# Reading a nanobody interface on a DUF1033 protein

The target is a DUF1033 domain-containing protein from Bacillales, possibly a single domain of it. The site combines a helical face, including His44, Leu45, Gln48, Phe49 and Lys52, with strands carrying Ile6, Tyr8, Lys10, Val27 to Lys30, and Phe32.

Target sequence: MYMYKIIYMKADYEPWWQFDGWEEYIVSTKQFDTEQQFQMALNHLLAQFRNKYEFEAHKNERFYAFWSEDECEFCEACDDDAQIYHGIIVLTPEAITR

The binder is a 112-residue nanobody, numbered sequentially along its chain.

Starting sequence: EVQLVESGGGLVQAGGSLRLSCVASGITLDDFFHAWYRQPPGNERDWVATISGDETDYADSVKGRFTVSRDNAKNTLYLQMNSLEPEDTATYYCWDFLEDIWGQGTLVTVSS

Folding the sequences together gives this model.
């Protein structure tokens, strides 16, 4: 049972796509006992990412994507470079039941 | 009761190396986010490095010279600093996301 959770992932697509196998790109996760701890941690994490990365997008208040145009990795399937996204996924009791 | 204690600072000549340690107590360091900051004399605190899982990230000014790492068995965060420059002179702090706390800091002085 997840009360409050933050998932950090790194992939060549934004976190809201959730393609099959997306869990393989999770870098770290953190579960929080209280809403206060969760909100404090989320605020600090977002502030750090906003300070580090040039671009941000979000969707449904649950997904954030951060990136810099220079951060790309070769994608063999694409035979080209692919944009790397730093994804933040937010899970709350209300959001889990969609 | 939650404490972060930095150590390993000191006086070193330019080009030298130091390894800083941050020992946590009252909490267990995990694979989430952990960071080093530094405060040069008379200036604001600047971000230095972050580690999460196996991913690390660095300020441009220290890339290639500094390495952050974590030893969960020792509940300790490390910062290996190589090719030190006088501009690296600062008090270095570790920071915890969960408790929003800072250690007392460890002073690094790099002489030319």
């Amino acid at each position: 049972m997840y009360m409050y959770k933050i998932i950090y992932m790194k992939a060549d697509y934004e976190p809201w796509w959730q393609f099959d196998g997306w869990e393989e790109y999770i870098v770290s996760t953190k579960q929080f006992d209280t809403e206060q701890q969760f909100q404090m941690a989320l605020n600090h994490l977002l502030a750090q990412f906003r300070n580090k990365y040039e671009f941000e997008a979000h969707k449904n208040e649950r997904f954030y994507a951060f990136w810099s145009e220079d951060e790309c990795e070769f994608c063999e399937a694409c035979d080209d470079d692919a944009q790397i996204y730093h994804g933040i996924i937010v899970l709350t009791p209300e959001a889990i039941t969609r | 009761e939650v404490q972060l204690v930095e150590s390993g600072g000191g006086l070193v000549q330019a080009g030298g190396s130091l390894r800083l340690s941050c020992v946590a107590s009252g909490i267990t360091l995990d694979d989430f986010f952990h960071a080093w900051y530094r405060q040069p004399p008379g200036n604001e605190r600047d971000w230095v490095a972050t580690i999460s899982g196996d991913e690390t990230d660095y300020a441009d000014s220290v890339k290639g010279r500094f390495t952050v790492s974590r030893d969960n068995a020792k509940n300790t965060l490390y910062l290996q600093m190589n090719s030190l420059e006088p501009e690296d002179t600062a008090t270095y702090y570790c920071w915890d996301f969960l408790e929003d706390i800072w250690g007392q800091g460890t002073l690094v002085t790099v002489s030319s």

Every structure and binding effect here is computed, not measured. Each round makes substitutions in the parent sequence, the best design up to that point. Substitutions always belong to the binder.

## The three CDR loops

Round 1. Binder Asp30 in CDR1 forms a salt bridge with target Lys30, and Phe97 in CDR3 rests on target His44 and Leu45. What do D30Y and F97N do?

Result: Computed binding goes down sharply, and no reliable binding geometry emerges. A charge pair and an aromatic contact are removed together, so either could be responsible.

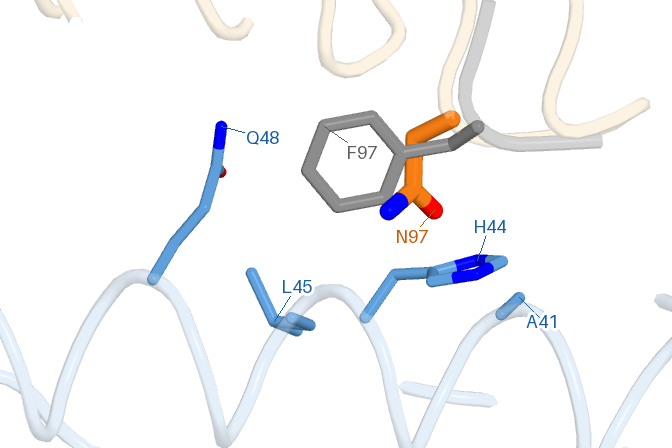
F97N is overlaid on the parent's pose near target Ala41, His44, Leu45 and Gln48, with the old side chain gray, the new one orange and target residues blue. Each close-up shows one of several predicted models, with close polar atoms joined by dashes; the description keeps to bonds found in a majority of the models.

Round 2. In CDR2, Glu55 touches target Val27 and pairs with Lys10, while Asp57 pairs with target Lys52. Phe97 still meets the target helix. How do E55I, D57I and F97L fare?

Result: Predicted affinity is higher, and all three enter the parent sequence. Ile55 lies against target Tyr8, Lys10 and Val27, Ile57 against Phe49 and Lys52, and Leu97 against Ala41, His44 and Leu45. Binder Phe32 also reaches target Leu45, while binder Trp47 touches target Gln48 and Thr50 hydrogen-bonds to it. Burying nonpolar surface plausibly outweighs the lost salt bridges, though no substitution earns individual credit.

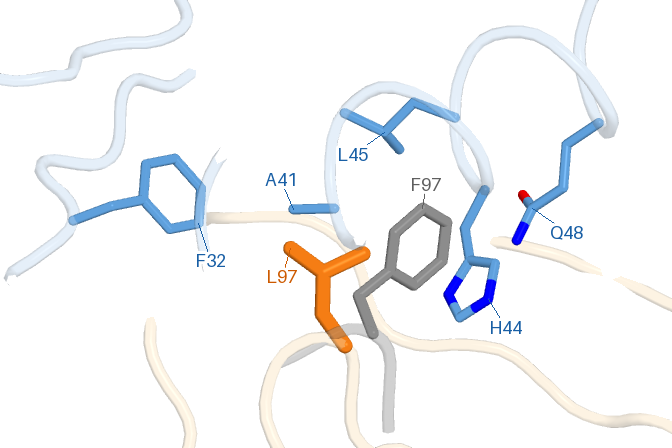
F97L is shown with target Phe32, Ala41, His44, Leu45 and Gln48.

## CDR1 and CDR2 along the strands

Round 3. Binder Ser52 touches target Tyr8 and hydrogen-bonds to Ser28, Gly53 grazes target Val27, and Asp30 pairs with target Lys30. What follows from D30Q, S52W and G53L?

Result: The variant badly underperforms in silico and cannot be placed reliably. Two bulky residues may crowd the strands, and glutamine lacks the charge for a salt bridge.

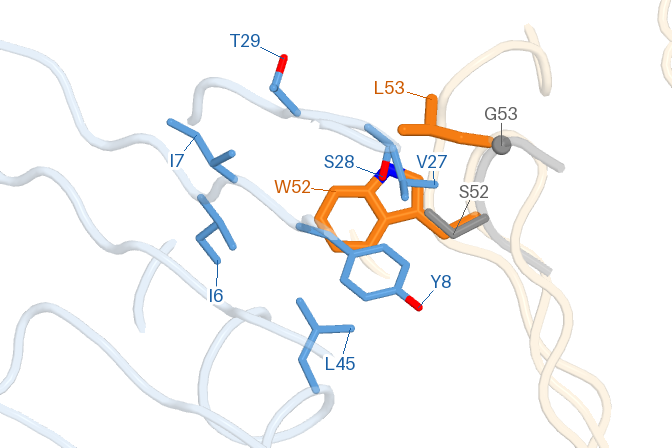
S52W and G53L are overlaid on the parent's pose near target Tyr8, Val27 and Ser28.

Round 4. Binder Phe32 contacts target Ile6, Ser28, Thr29, Lys30 and Leu45. Ser52 bonds to target Ser28, and Ile57 meets target Phe49 and Lys52. What about F32W, S52T and I57V?

Result: These are expected to hurt greatly, and the docking becomes uncertain. Each keeps its chemical class but changes size, suggesting a tight fit at one or more positions.

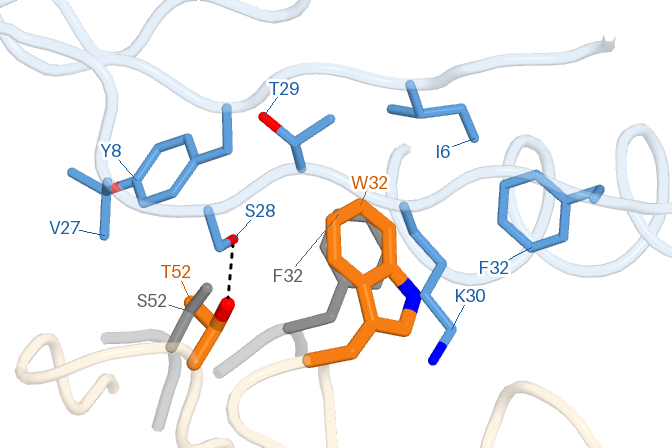
F32W and S52T appear with target Ile6, Tyr8, Ser28 and Lys30.

Round 5. Binder Phe32 spans the target's strands and Leu45, while Trp95 in CDR3 leans on target His44. How does F32Y with W95S compare?

Result: It scores far below the parent in silico, with no dependable placement. Tyrosine's hydroxyl may be hard to bury, and serine gives up a broad ring contact.

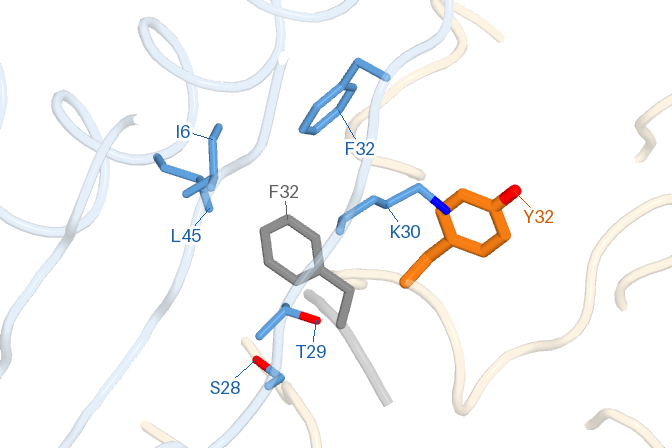
F32Y is overlaid on the parent's pose near target Ile6, Lys30 and Leu45.

Round 6. Ile55 covers target Tyr8, Lys10 and Val27, Ile57 meets target Phe49 and Lys52, and Asp30 pairs with target Lys30. What happens with D30V, I55P and I57M?

Result: Predicted affinity is much lower and the binding mode is unresolved. Valine cannot pair with lysine, and proline may distort CDR2. Methionine's share is unknown.

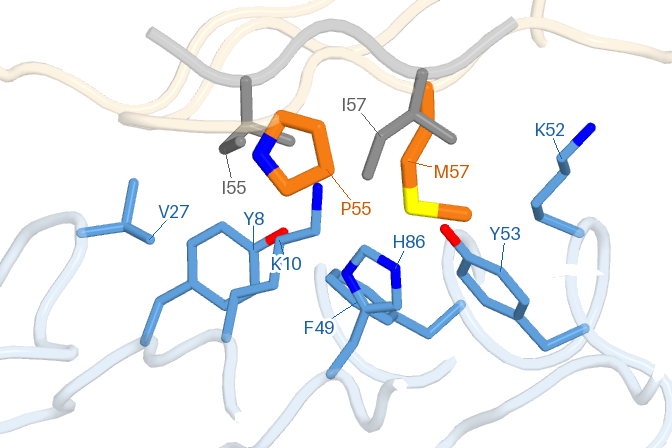
I57M and I55P are overlaid on the parent's pose near target Tyr8, Val27, Phe49 and Lys52.

## CDR3 and its neighbors at the helix

Round 7. Trp95 touches target His44, Leu97 contacts target Ala41, His44 and Leu45, and Ile55 sits by target Tyr8. Do I55T, W95F and L97W help or hurt?

Result: They are expected to hurt severely, leaving no trustworthy complex. Shrinking position 95 while enlarging 97 may spoil the fit to the helix, and threonine offers less nonpolar surface at 55.

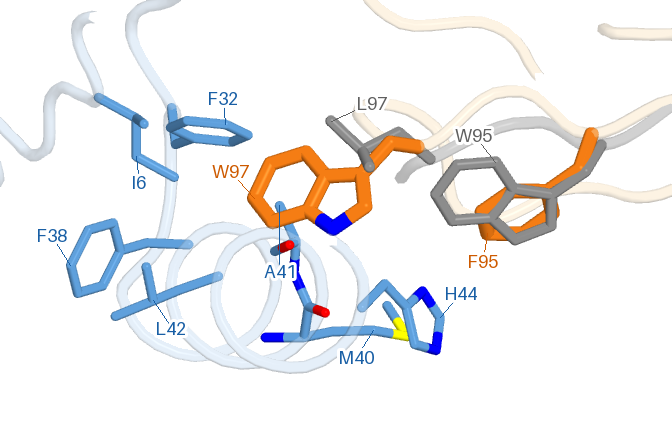
L97W and W95F are overlaid on the parent's pose near target Phe32, Ala41 and His44.

Round 8. Leu98 in CDR3 lies against target Lys30 and Phe32, and Ile57 against target Phe49 and Lys52. What is the effect of I57V and L98N?

Result: Computed binding goes down steeply, without a settled orientation. Both reduce hydrophobic surface, a plausible cause. I57V also features in round 4, but never alone.

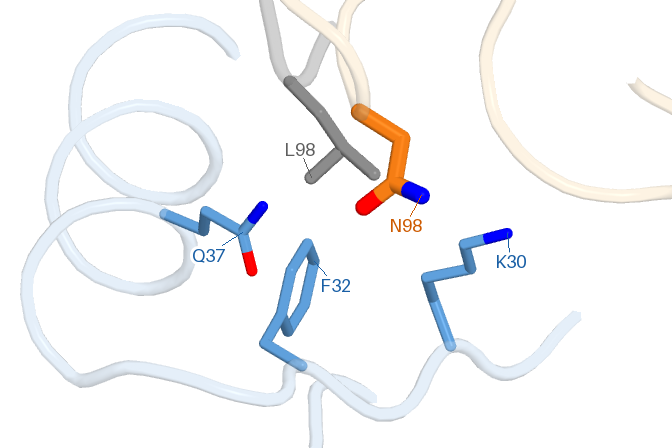
L98N is shown with target Lys30, Phe32 and Gln37.

Round 9. Phe33 in CDR1 nestles among target Tyr8, Leu45 and Phe49. Ser52 bonds to target Ser28, and Asp100 in CDR3 touches target Met40. How do F33Y, S52Q and D100L perform?

Result: The variant falls far short of the parent in silico, and its position is uncertain. A hydroxyl may suit that hydrophobic cluster poorly, and glutamine may be too long at 52.

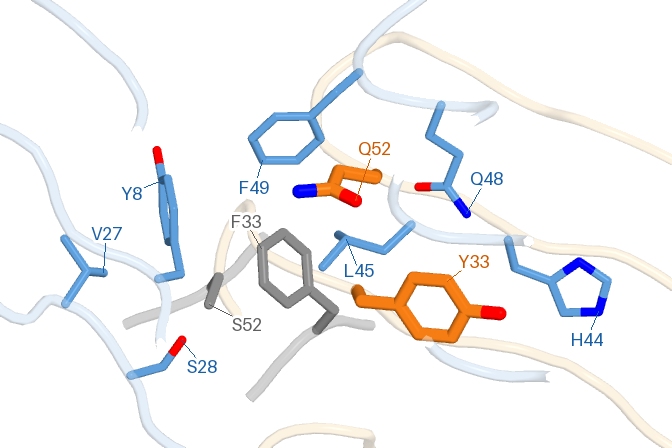
F33Y and S52Q appear with target Tyr8, Ser28, Leu45 and Phe49.

## Where strands and helix meet

Round 10. Binder Phe32 reaches from target Ile6 to Leu45, and Ile55 covers target Tyr8, Lys10 and Val27. What do F32H and I55S bring?

Result: Predicted affinity is far lower, with no credible docking. Both put smaller, more polar groups on surfaces that probably favor nonpolar partners.

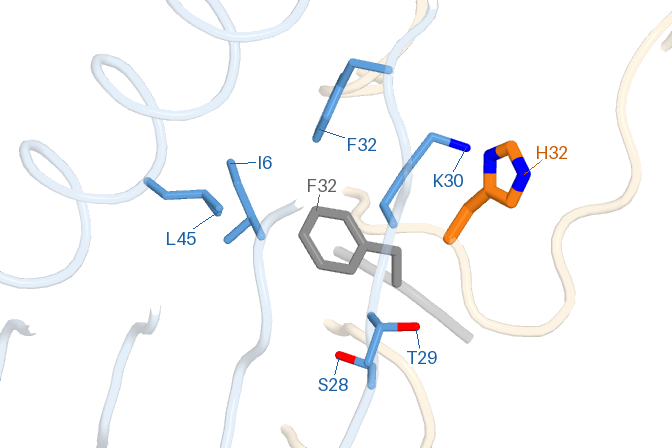
F32H is overlaid on the parent's pose near target Ile6, Ser28, Lys30 and Leu45.

Round 11. Ala35 in CDR1 only brushes target Gln48, while binder Phe32 contacts both strands and helix. What comes of F32Y with A35F?

Result: The pair scores well below the parent in silico, and no clear binding mode remains. F32Y recurs from round 5, raising suspicion, but a ring at 35 could also cause crowding.

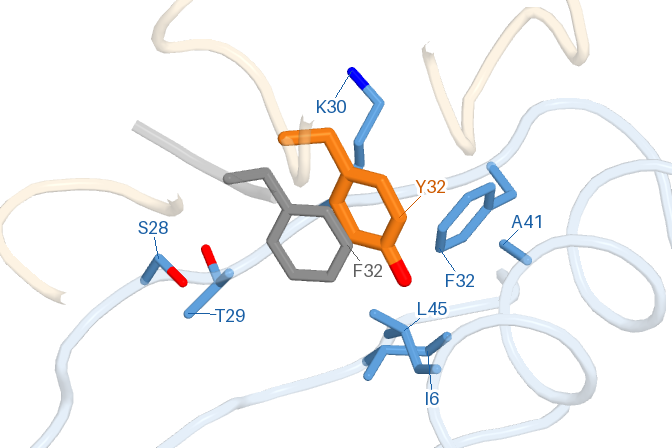
F32Y is overlaid on the parent's pose near target Ile6, Phe32, Ala41 and Leu45.

Round 12. Phe33 contacts target Tyr8, Leu45 and Phe49, with Ala35 just reaching target Gln48. How do F33L and A35M fare?

Result: Computed binding goes down heavily and the arrangement is in doubt. Both residues stay hydrophobic, so shape seems the likelier problem: leucine lacks the flat ring, and methionine needs more room than alanine.

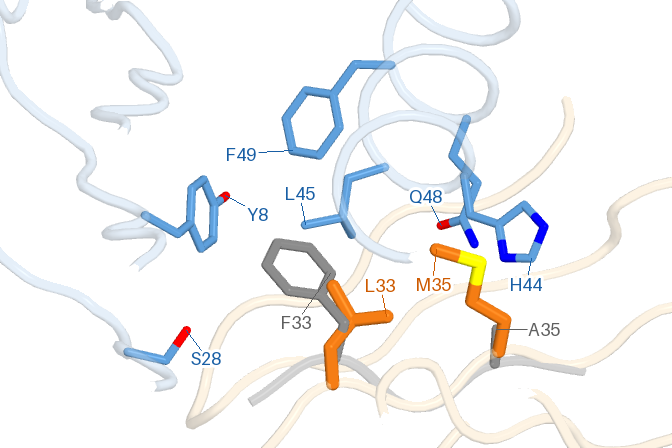
F33L and A35M are overlaid on the parent's pose near target Tyr8, Leu45, Gln48 and Phe49.

Round 13. Binder Phe32 and Phe33 together cover target Ile6, Tyr8, Leu45 and Phe49, while Leu97 meets target Ala41, His44 and Leu45. What do F32M, F33I and L97N do?

Result: This combination greatly underperforms in silico and finds no reliable seat. Losing both CDR1 rings could explain it, though the change at 97 cannot be separated out.

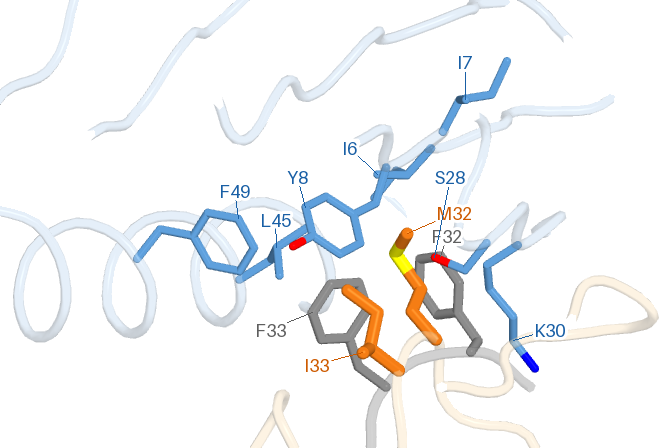
F32M and F33I appear with target Ile6, Tyr8, Leu45 and Phe49.

Round 14. Asp54 in CDR2 skims target Val27, and Leu97 rests on target Ala41, His44 and Leu45. What follows from D54V and L97N?

Result: Computed binding goes up, and both join the parent sequence. Asn97 hydrogen-bonds to target Lys30, while Val54 still only skims Val27. Binder Phe32 gains target Phe32, Trp47 gains target Asn51, and Trp95 gains target Leu45. A small resettling of the interface may explain the improvement, but neither substitution is isolated. Since Asn97 can be accommodated, its companions become the likelier culprits in rounds 1 and 13.

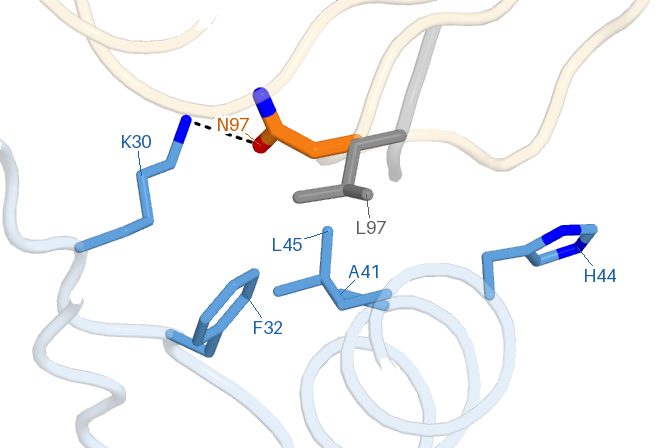
L97N is shown with target Lys30, Phe32, Ala41, His44 and Leu45.

## The loops around Tyr8 and Phe32 of the target

Round 15. Ser52 bonds to target Ser28, Ile55 covers target Tyr8, Lys10 and Val27, and Ile57 now touches just target Phe49. How do S52D, I55T and I57D compare?

Result: Predicted affinity is much lower, and the complex is poorly defined. Burying a charge beside target Tyr8 may be costly, and the other two substitutions remove hydrophobic surface. The starting design docks with Asp57, so that residue alone is an unlikely explanation.

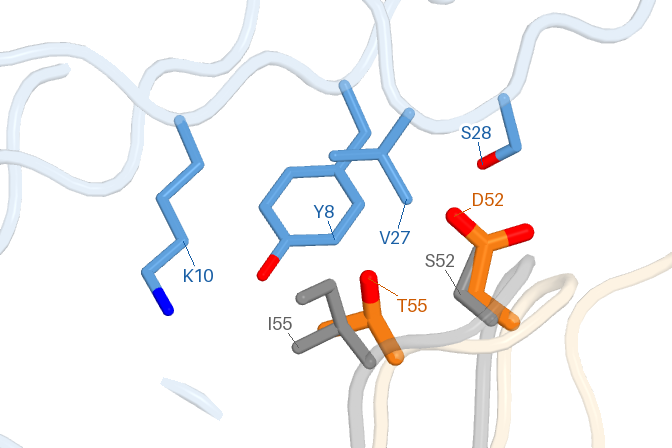
S52D and I55T are overlaid on the parent's pose near target Tyr8, Lys10, Val27 and Ser28.

Round 16. Binder Phe32 lies among target Ile6, Lys30, Phe32 and Leu45. Leu98 now touches target Gln37, and Asp100 touches target Met40. What about F32Y, L98Y and D100E?

Result: They are expected to hurt substantially, and no convincing orientation is found. Tyr32 again accompanies a large loss, consistent with a poorly tolerated hydroxyl, although both CDR3 residues also grow.

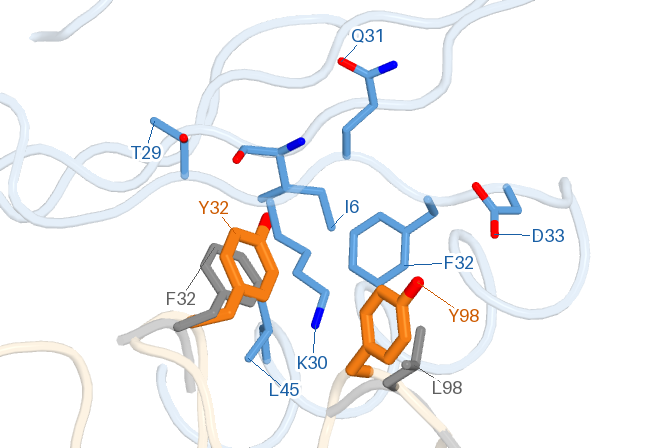
F32Y and L98Y are overlaid on the parent's pose near target Ile6, Lys30, Phe32 and Leu45.

Round 17. Phe33 meets target Tyr8, Leu45 and Phe49, Ser52 bonds to target Ser28, and Gly53 grazes target Val27 and Ser28. What happens with F33H, S52Y and G53A?

Result: The variant scores far below the parent in silico and cannot be docked with any certainty. Histidine brings polarity into a hydrophobic cluster, while added bulk may push CDR2 off the strands.

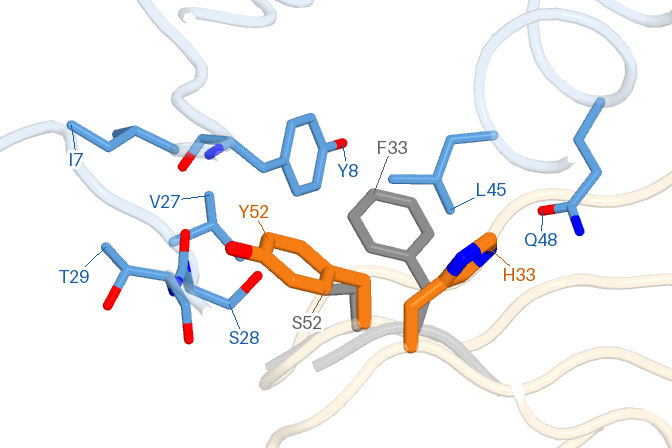
S52Y and F33H are overlaid on the parent's pose near target Tyr8, Ser28 and Leu45.

Round 18. Binder Phe33 and Ser52 both touch target Tyr8, with Phe33 also reaching the helix and Ser52 bonding to target Ser28. How do F33L and S52H perform?

Result: Computed binding goes down markedly, leaving the placement unresolved. Like every replacement tried at 52, histidine is larger than serine, which suggests limited room. Leucine may also fill the space at 33 poorly.

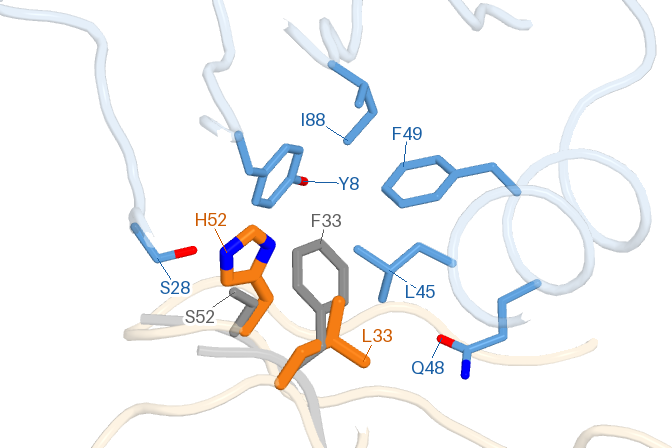
F33L and S52H are overlaid on the parent's pose near target Tyr8, Ser28, Leu45 and Phe49.

Round 19. Ile55 covers target Tyr8, Lys10 and Val27, Tyr58 in CDR2 hydrogen-bonds through its backbone to target Lys52, and Asp100 touches target Met40. What do I55A, Y58S and D100S do?

Result: Predicted affinity is lower, though the loss is more moderate and the variant still docks. Ser58 keeps the backbone bond, but Ala55 and Ser100 make only faint contact with their former partners. Thinner packing is the likely cost. Since even alanine at 55 permits docking, lost bulk there probably does not by itself explain the earlier collapses.

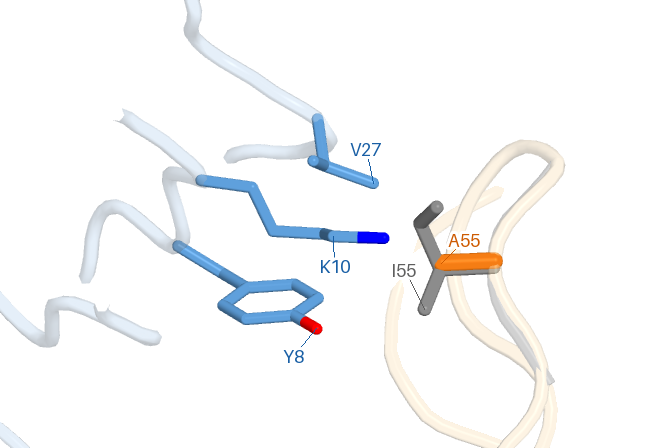
I55A is shown with target Tyr8, Lys10 and Val27.

## What this target wants

The best design comes from round 14 and differs from the start by D54V, E55I, D57I and F97N. It far outperforms the starting sequence in silico, and its interface is predicted with confidence.

Final sequence: EVQLVESGGGLVQAGGSLRLSCVASGITLDDFFHAWYRQPPGNERDWVATISGVITIYADSVKGRFTVSRDNAKNTLYLQMNSLEPEDTATYYCWDNLEDIWGQGTLVTVSS

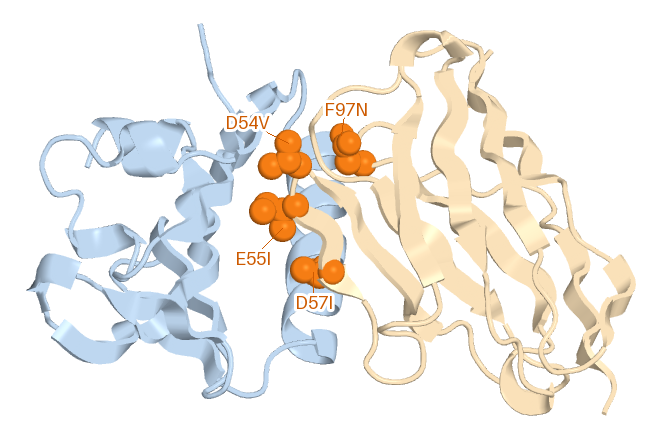
The whole final complex shows the target in pale blue and the binder in pale orange, with side chains that differ from the start as orange spheres.

The predictions favor phenylalanine at binder positions 32 and 33, bridging the target's strands and helix across Ile6, Tyr8, Leu45 and Phe49. In CDR2 they favor a small serine at 52, bonded to target Ser28, and isoleucines at 55 and 57, against target Tyr8, Val27 and Phe49. Along the target helix, binder Trp95 covers His44 and Leu45, and binder Leu98 meets Gln37.

Polar contacts surround this core. Binder Asp30 and Asn97 engage target Lys30, Tyr37 and Thr50 hydrogen-bond to target Gln48, and Asp60 pairs with target Lys52, although binder Lys63 remains close to that like charge.

The predictions argue against replacing either CDR1 phenylalanine, even with tyrosine, enlarging positions 35, 52 or 53, removing the charge at 30, or trimming the CDR2 isoleucines. Because every round combines substitutions, these preferences are inferred from patterns, and none is established for a single residue.